Amino acid replacements in a minibinder against a putative quinol monooxygenase

The target is a putative quinol monooxygenase from Anaerotignum.

Target sequence: MVVLIAKNTVKEGLQQEFLKLAKEMTVKTRQEKGCISYDLASDQSDAQVFYFIEKYQDEKAVEFHRATEYFRTLVPQIGALRVKPSEVSTCTVVE

Starting binder sequence: DFEEVYELLRQLKEKVARLKDPAIREEFLRTLEELERRVRAAERAGEDPVEVMLEVLTYFTNQIFKTGSEEAREFFDEVFADGV

The two are predicted to dock like this:
């Protein structure tokens, strides 16, 4: 199992635009057979910070996610609303 | 504001100039020049710069994937792909 934790720091004042696109990604990604969970969380201490908390069956499931039409369409738009690239930790589940 | 939209276009042109295949490079530069004309018209019309920025990205991304080449896909991955 692969876990991705993606910190997104959003431009001040553009949080609603970001959330609209991020929620579309969330809904569509949750329908992928290889997606175990996909959660969008806001940081309680920083109104500009949001996390994508993603769990996939394996690396092939992550590759499938990144090859979808909606990923390719949404990622550039989401990126334009951030102050910097997302900060991603790629993790393996520890049992 | 529109200054951020023009900065986006400038950065995309810089990245496109590094493409190896001159046919792909010319096609993407032509697309960005068309988008710049669209942005200038949008600014004159008082359109929302955030909406225009998202429109630019959607249009350019669609052109990248219409090309369908390996280098165009690698370009998208390097420039835009992100872990979300």
């Amino acid at each position: 199992m692969v876990v991705l934790i993606a910190k997104n720091t959003v431009k001040e004042g553009l949080q609603q635009e970001f959330l609209k696109l991020a929620k579309e990604m969330t809904v569509k990604t949750r329908q992928e057979k290889g997606c175990i969970s996909y959660d969008l969380a806001s940081d309680q201490s920083d109104a500009q910070v949001f996390y994508f908390i993603e769990k996939y069956q394996d690396e092939k499931a992550v590759e499938f996610h990144r090859a979808t039409e909606y990923f390719r369409t949404l990622v550039p738009q989401i990126g334009a609303l951030r102050v910097k690239p997302s900060e991603v930790s790629t993790c393996t589940v520890v049992e | 504001d529109f200054e951020e939209v023009y900065e986006l276009l400038r950065q995309l042109k810089e990245k496109v100039a590094r493409l190896k295949d001159p046919a792909i490079r010319e096609e993407f530069l032509r697309t960005l020049e068309e988008l710049e004309r669209r942005v200038r018209a949008a600014e004159r019309a008082g359109e929302d710069p955030v909406e225009v920025m998202l429109e630019v990205l959607t249009y350019f991304t669609n052109q990248i994937f219409k090309t369908g080449s390996e280098e165009a896909r690698e370009f998208f991955d390097e420039v835009f792909a992100d872990g979300v």

All structures and binding effects here are computed predictions, not measurements.

Q: Each variant is built on and compared with the template, the best design so far, initially the starting binder. What do the binder replacements E4L, F65L and F80L do?

A: Predicted affinity is lower. E4L, in helix 1, removes a salt bridge to target K11. Binder L65 (helix 3) and L80 (helix 4) still rest against target R72 and P76 respectively, but leucine offers less surface than phenylalanine. Either kind of loss could matter.

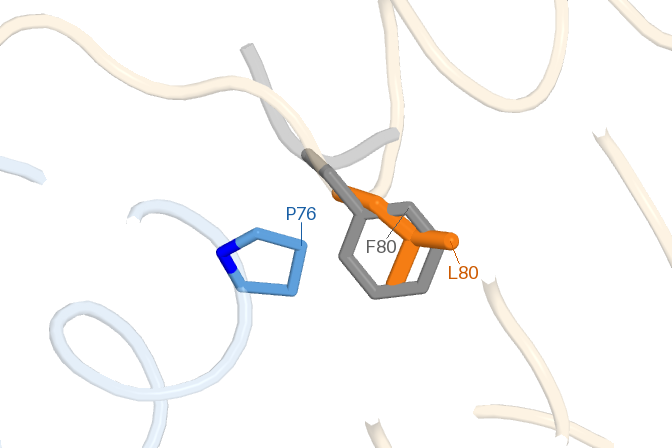
F80L is shown with target P76, the old side chain in gray, the new one in orange and the target in blue. Each close-up shows one of several predicted models, with close polar atoms joined by dashes; the text counts only contacts that most of the models share.

Q: How does a variant with E4D, F65H and F76V fare?

A: It is predicted to bind far more weakly. The shorter D4 hardly reaches target K11, while the new histidine keeps contact with target R72. In helix 4, F76 lies against target R72 and P76, whereas valine only grazes R72. Losing that ring and the salt bridge plausibly explains the drop.

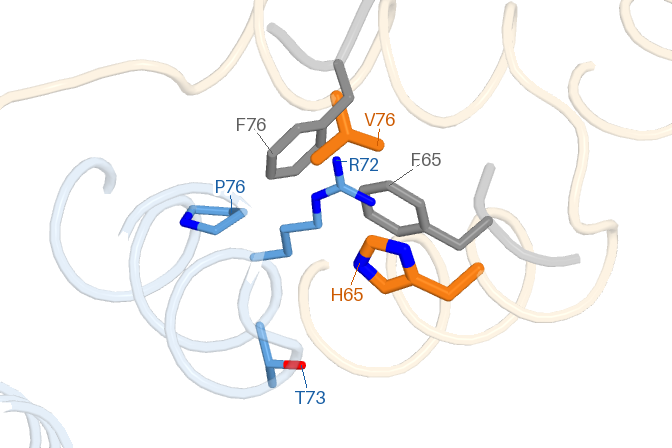
F65H and F76V appear with target R72, T73 and P76.

Q: What does T58A, in helix 3, do alone?

A: Predicted affinity is about the same, so the template keeps T58. Both threonine and alanine merely brush target Q77, apparently leaving little to gain or lose.

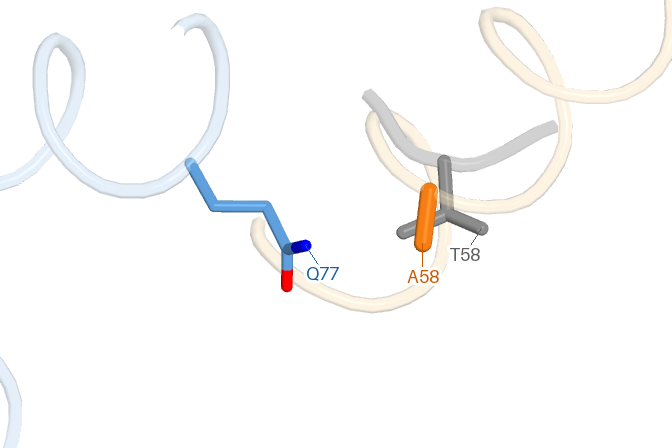
T58A is shown with target Q77.

Q: What follows from T61S, F65Q and R73D?

A: This variant is predicted to bind more tightly and becomes the template. Binder R73, in helix 4, holds a positive charge near target R72; D73 forms a salt bridge instead, and binder D77 adds another. In helix 3, Q65 stays against R72 and hydrogen bonds to target T73, as binder N62 now does too. S61, like threonine, touches the target only lightly. Turning repulsion into attraction is a likely contributor, though no replacement is isolated.

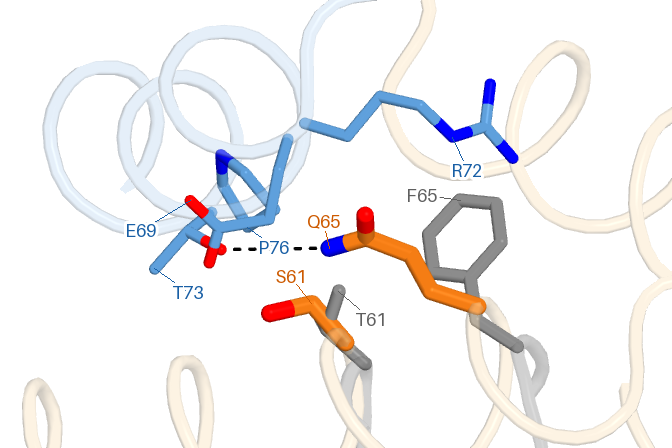
F65Q and T61S appear with target E69, R72, T73 and P76.

Q: What happens with L54F, T58E and F80N?

A: Predicted affinity is far lower. In the template, L54 in helix 3 nestles against target Q77 and L81, T58 hydrogen bonds to Q77, and F80 covers target P76. The variant cannot be placed reliably, so crowding at 54 and lost nonpolar contact at 80 are only possible explanations.

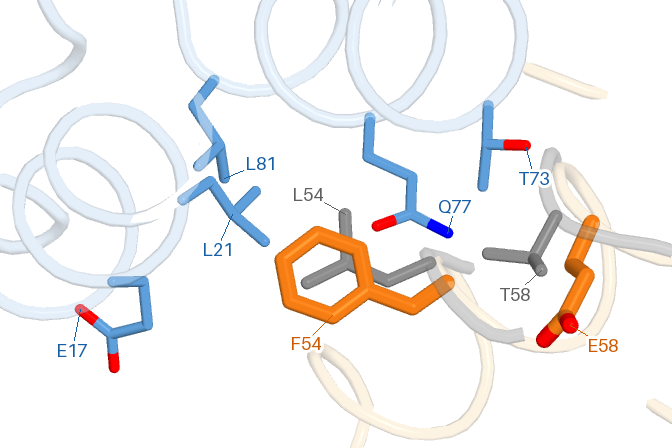
L54F and T58E appear with target E17, L21, T73, Q77 and L81.

Q: What does T58A do on the current template?

A: It is predicted to bind better and is carried forward. Alanine trades threonine's hydrogen bond to target Q77 for close packing on that residue, and binder Q65 gains contact with target E69. A small, helix-favoring side chain may let helix 3 settle more snugly. The same replacement was neutral earlier, so its effect depends on the surrounding sequence.

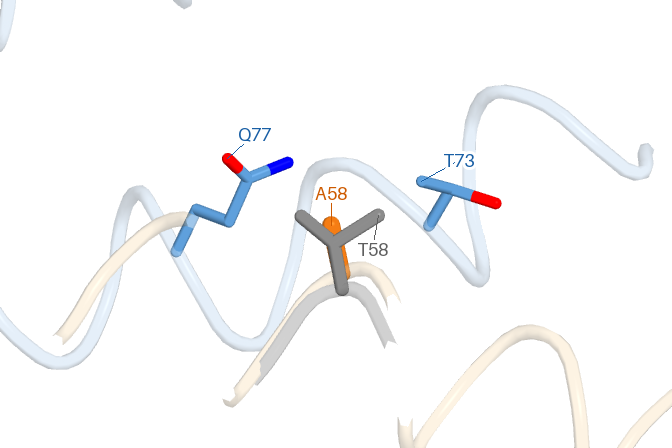
T58A is shown with target T73 and Q77.

Q: How do L54R, D77N and F80Y affect binding?

A: The variant is predicted to bind far worse, and its position on the target is uncertain. L54R puts a charge where leucine meets target L21, Q77 and L81, a largely nonpolar patch. D77N removes a charge paired with target R72, and F80Y adds a hydroxyl to the ring against target P76. Any of these could contribute.

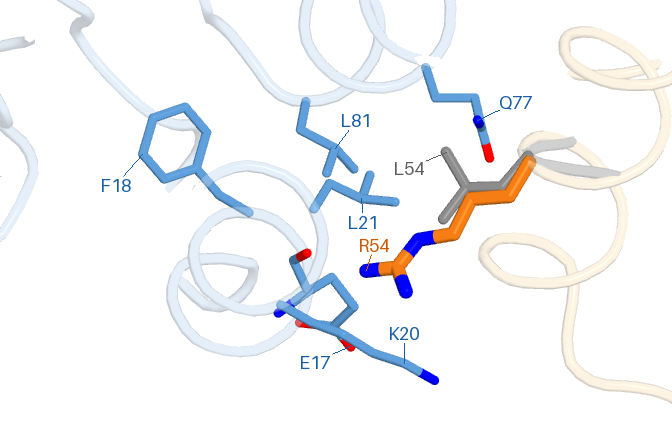
L54R, with the variant laid onto the earlier design's pose, appears with target E17, F18, K20, L21, Q77 and L81.

Q: What about M53Y, N62S and V84F?

A: Predicted affinity is lower. In helix 3, Y53 keeps methionine's contact with target A80, but S62 loses the hydrogen bond to target T73. In the terminal loop, F84 keeps target F52 and adds M25, V75, I78 and S86, yet loses the backbone hydrogen bond to target H65. The extra packing may not repay the lost bonds.

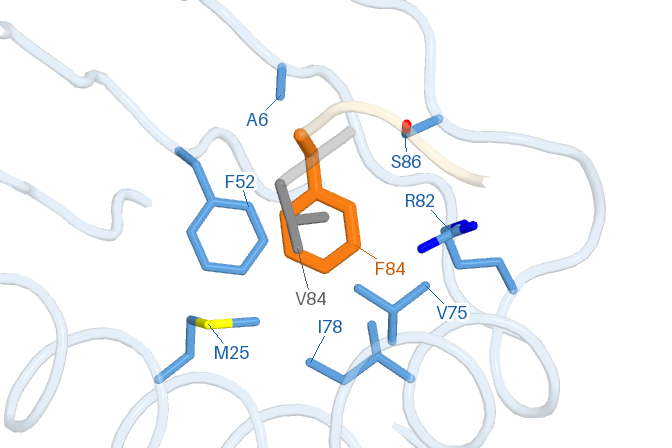
V84F appears with target A6, M25, F52, V75, I78, R82 and S86.

Q: What is the effect of E3Q, in helix 1?

A: Predicted binding is essentially unchanged, and the template stays. Neither side chain makes lasting contact with the target, so this charge seems unimportant to binding.

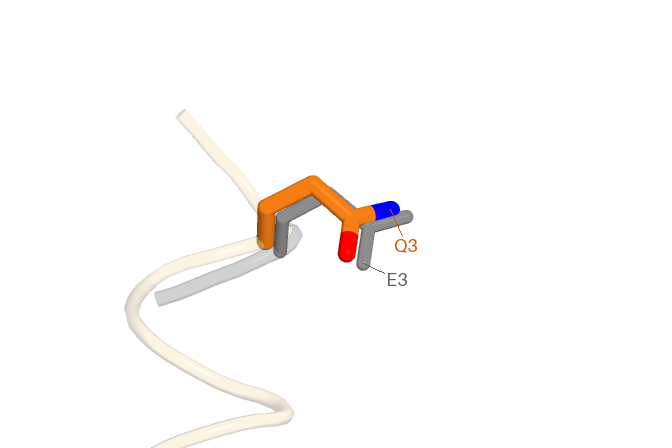
E3Q is shown with no target residue close enough to draw.

Q: How does a variant with I24L, E27S and V84Q compare?

A: It is predicted to bind more weakly. Binder positions 24 and 27, in helix 2, stay off the interface. Q84 meets target V88, giving up valine's contact with target F52 and its backbone bond to target H65. A polar side chain probably suits that nonpolar site poorly.

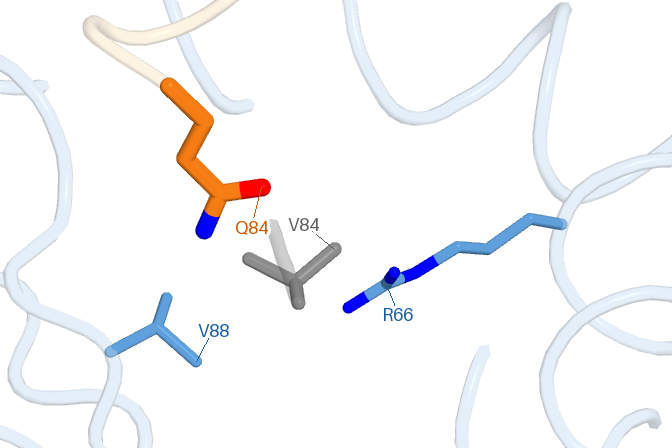
V84Q, with the old binder laid onto the new pose, appears with target R66 and V88.

Q: What do L54Y, S61W and D73N do together?

A: Predicted affinity is far lower, and no dependable bound arrangement emerges. Tyrosine enlarges the residue facing target L21, Q77 and L81, while tryptophan needs room where serine skims target R72, T73 and P76. N73 lacks the charge for a salt bridge to R72. Crowding and lost attraction are both plausible.

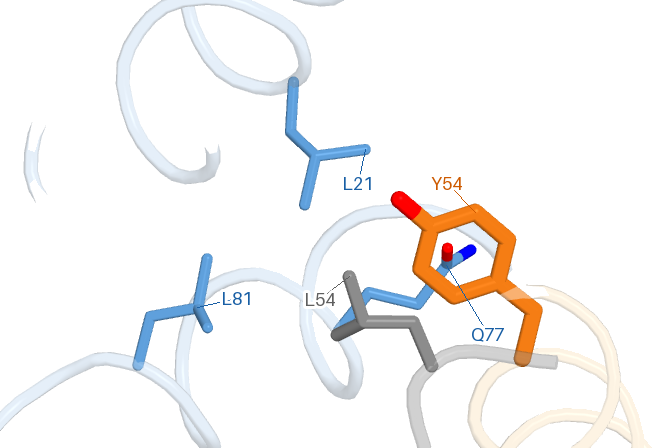
L54Y appears with target L21, Q77 and L81.

Q: What results from V50N, Q65W and F76D?

A: This variant is predicted to bind far more weakly, with no trustworthy placement. Polar groups replace the nonpolar V50 (helix 3), which contacts target L14, and F76, which contacts target R72 and P76. Tryptophan removes the glutamine amide that bonds to target T73. Any attraction between D76 and R72 apparently cannot compensate.

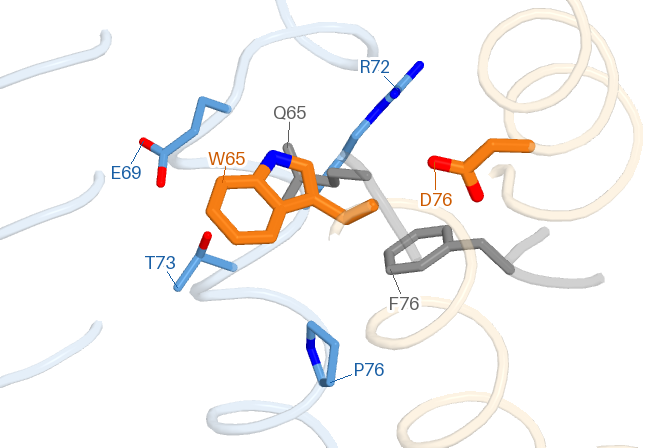
Q65W and F76D appear with target E69, R72, T73 and P76.

Q: What does S61K do alone?

A: It is predicted to bind far worse. Serine only grazes target R72, T73 and P76, yet lysine here leaves the binder without a reliable docking position. A long, positive side chain probably crowds this spot and may repel R72. Light contact need not mean spare room.

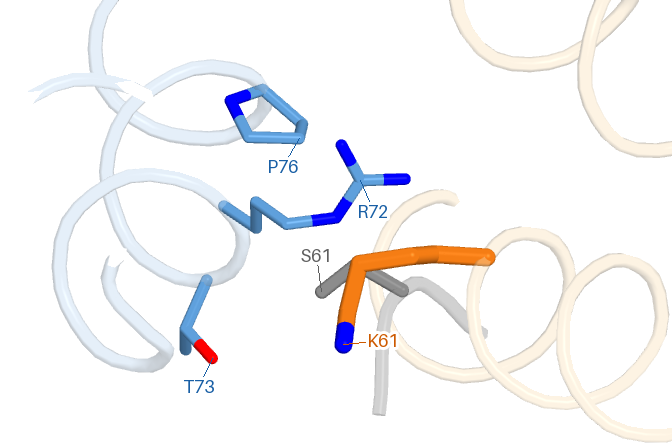
S61K appears with target R72, T73 and P76.

Q: How does I24L fare by itself?

A: Predicted affinity hardly moves, and the replacement is not kept. Neither residue engages the target. This suggests that the earlier loss with I24L, E27S and V84Q comes from the other replacements, most plausibly V84Q.

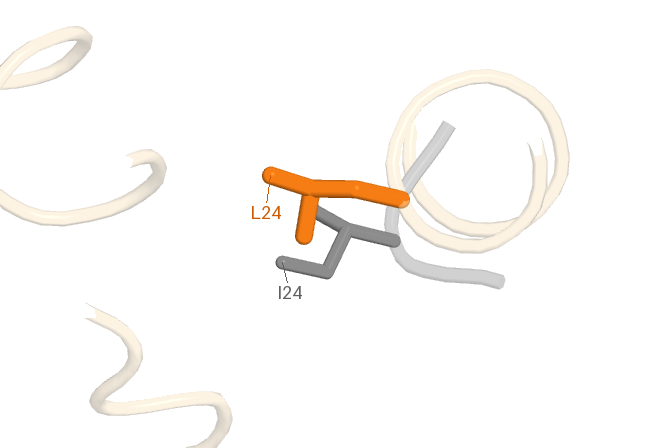
I24L is shown with no target residue near enough to draw.

Q: What does the charge reversal E55R do?

A: The variant is predicted to bind about as well, so the template keeps E55. Although it adjoins L54 in helix 3, position 55 has no steady target partner with either charge.

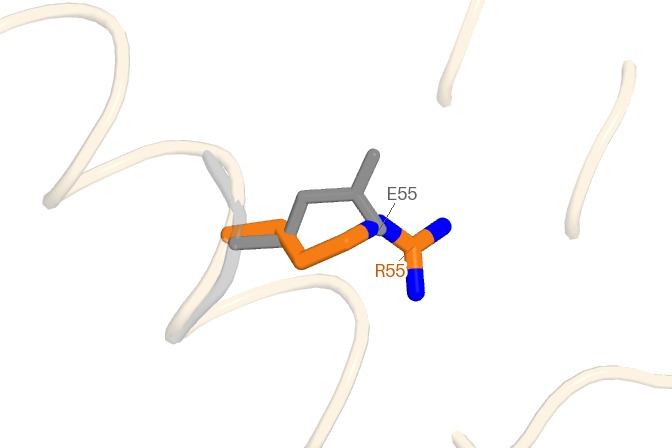
E55R is shown with no target residue within drawing range.

Q: What happens with E51Q, N62M and V84I?

A: Predicted affinity is higher, and this variant becomes the template. E51Q, in helix 3, removes a negative charge near target E17. M62 lies against target T73 in place of a hydrogen bond, so that bond seems replaceable. I84 retains target F52 and adds M25, V75 and I78. Unlike F84, it keeps the backbone bond to target H65 and adds one to Y38, while binder G83 gains a backbone bond to target R66. Isoleucine may fill the site without displacing the backbone, but the individual contributions remain unresolved.

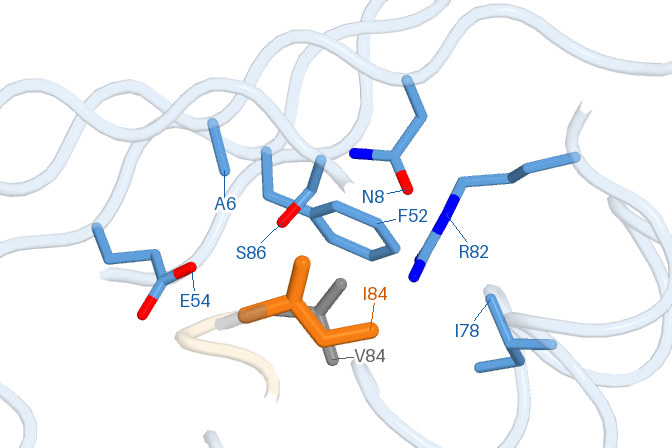
V84I appears with target A6, N8, F52, E54, I78, R82 and S86.

The best design carries E51Q, T58A, T61S, N62M, F65Q, R73D and V84I, and is predicted to bind far more tightly than the starting binder.

Final binder sequence: DFEEVYELLRQLKEKVARLKDPAIREEFLRTLEELERRVRAAERAGEDPVQVMLEVLAYFSMQIQKTGSEEADEFFDEVFADGI

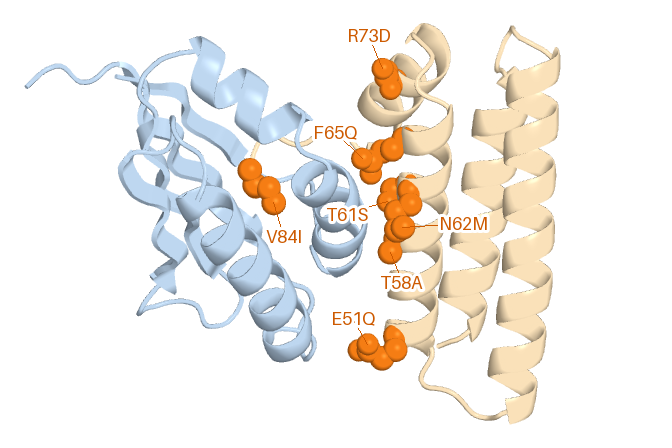
The final complex shows the target in pale blue and the binder in pale orange, with side chains that differ from the start as orange spheres.

The predictions favor a nonpolar face on binder helices 3 and 4: V50 against target L14, M53 against A80, L54 against L21, Q77 and L81, and L57, F76 and F80 around P76. They favor small residues at binder positions 58 and 61, acidic ones at 73 and 77 beside target R72, M62 and Q65 against target T73, and a neutral residue at 51. In the terminal loop, they favor keeping D82, paired with target R82, and a branched aliphatic residue at 84 with its backbone hydrogen bonding intact.

The clearest thing to avoid is lysine at binder position 61. Variants with several replacements also argue, less directly, against bulky or charged residues at 54, tryptophan at 61 or 65, losing phenylalanine at 76 or 80, neutralizing 73 or 77, and glutamine or phenylalanine at 84.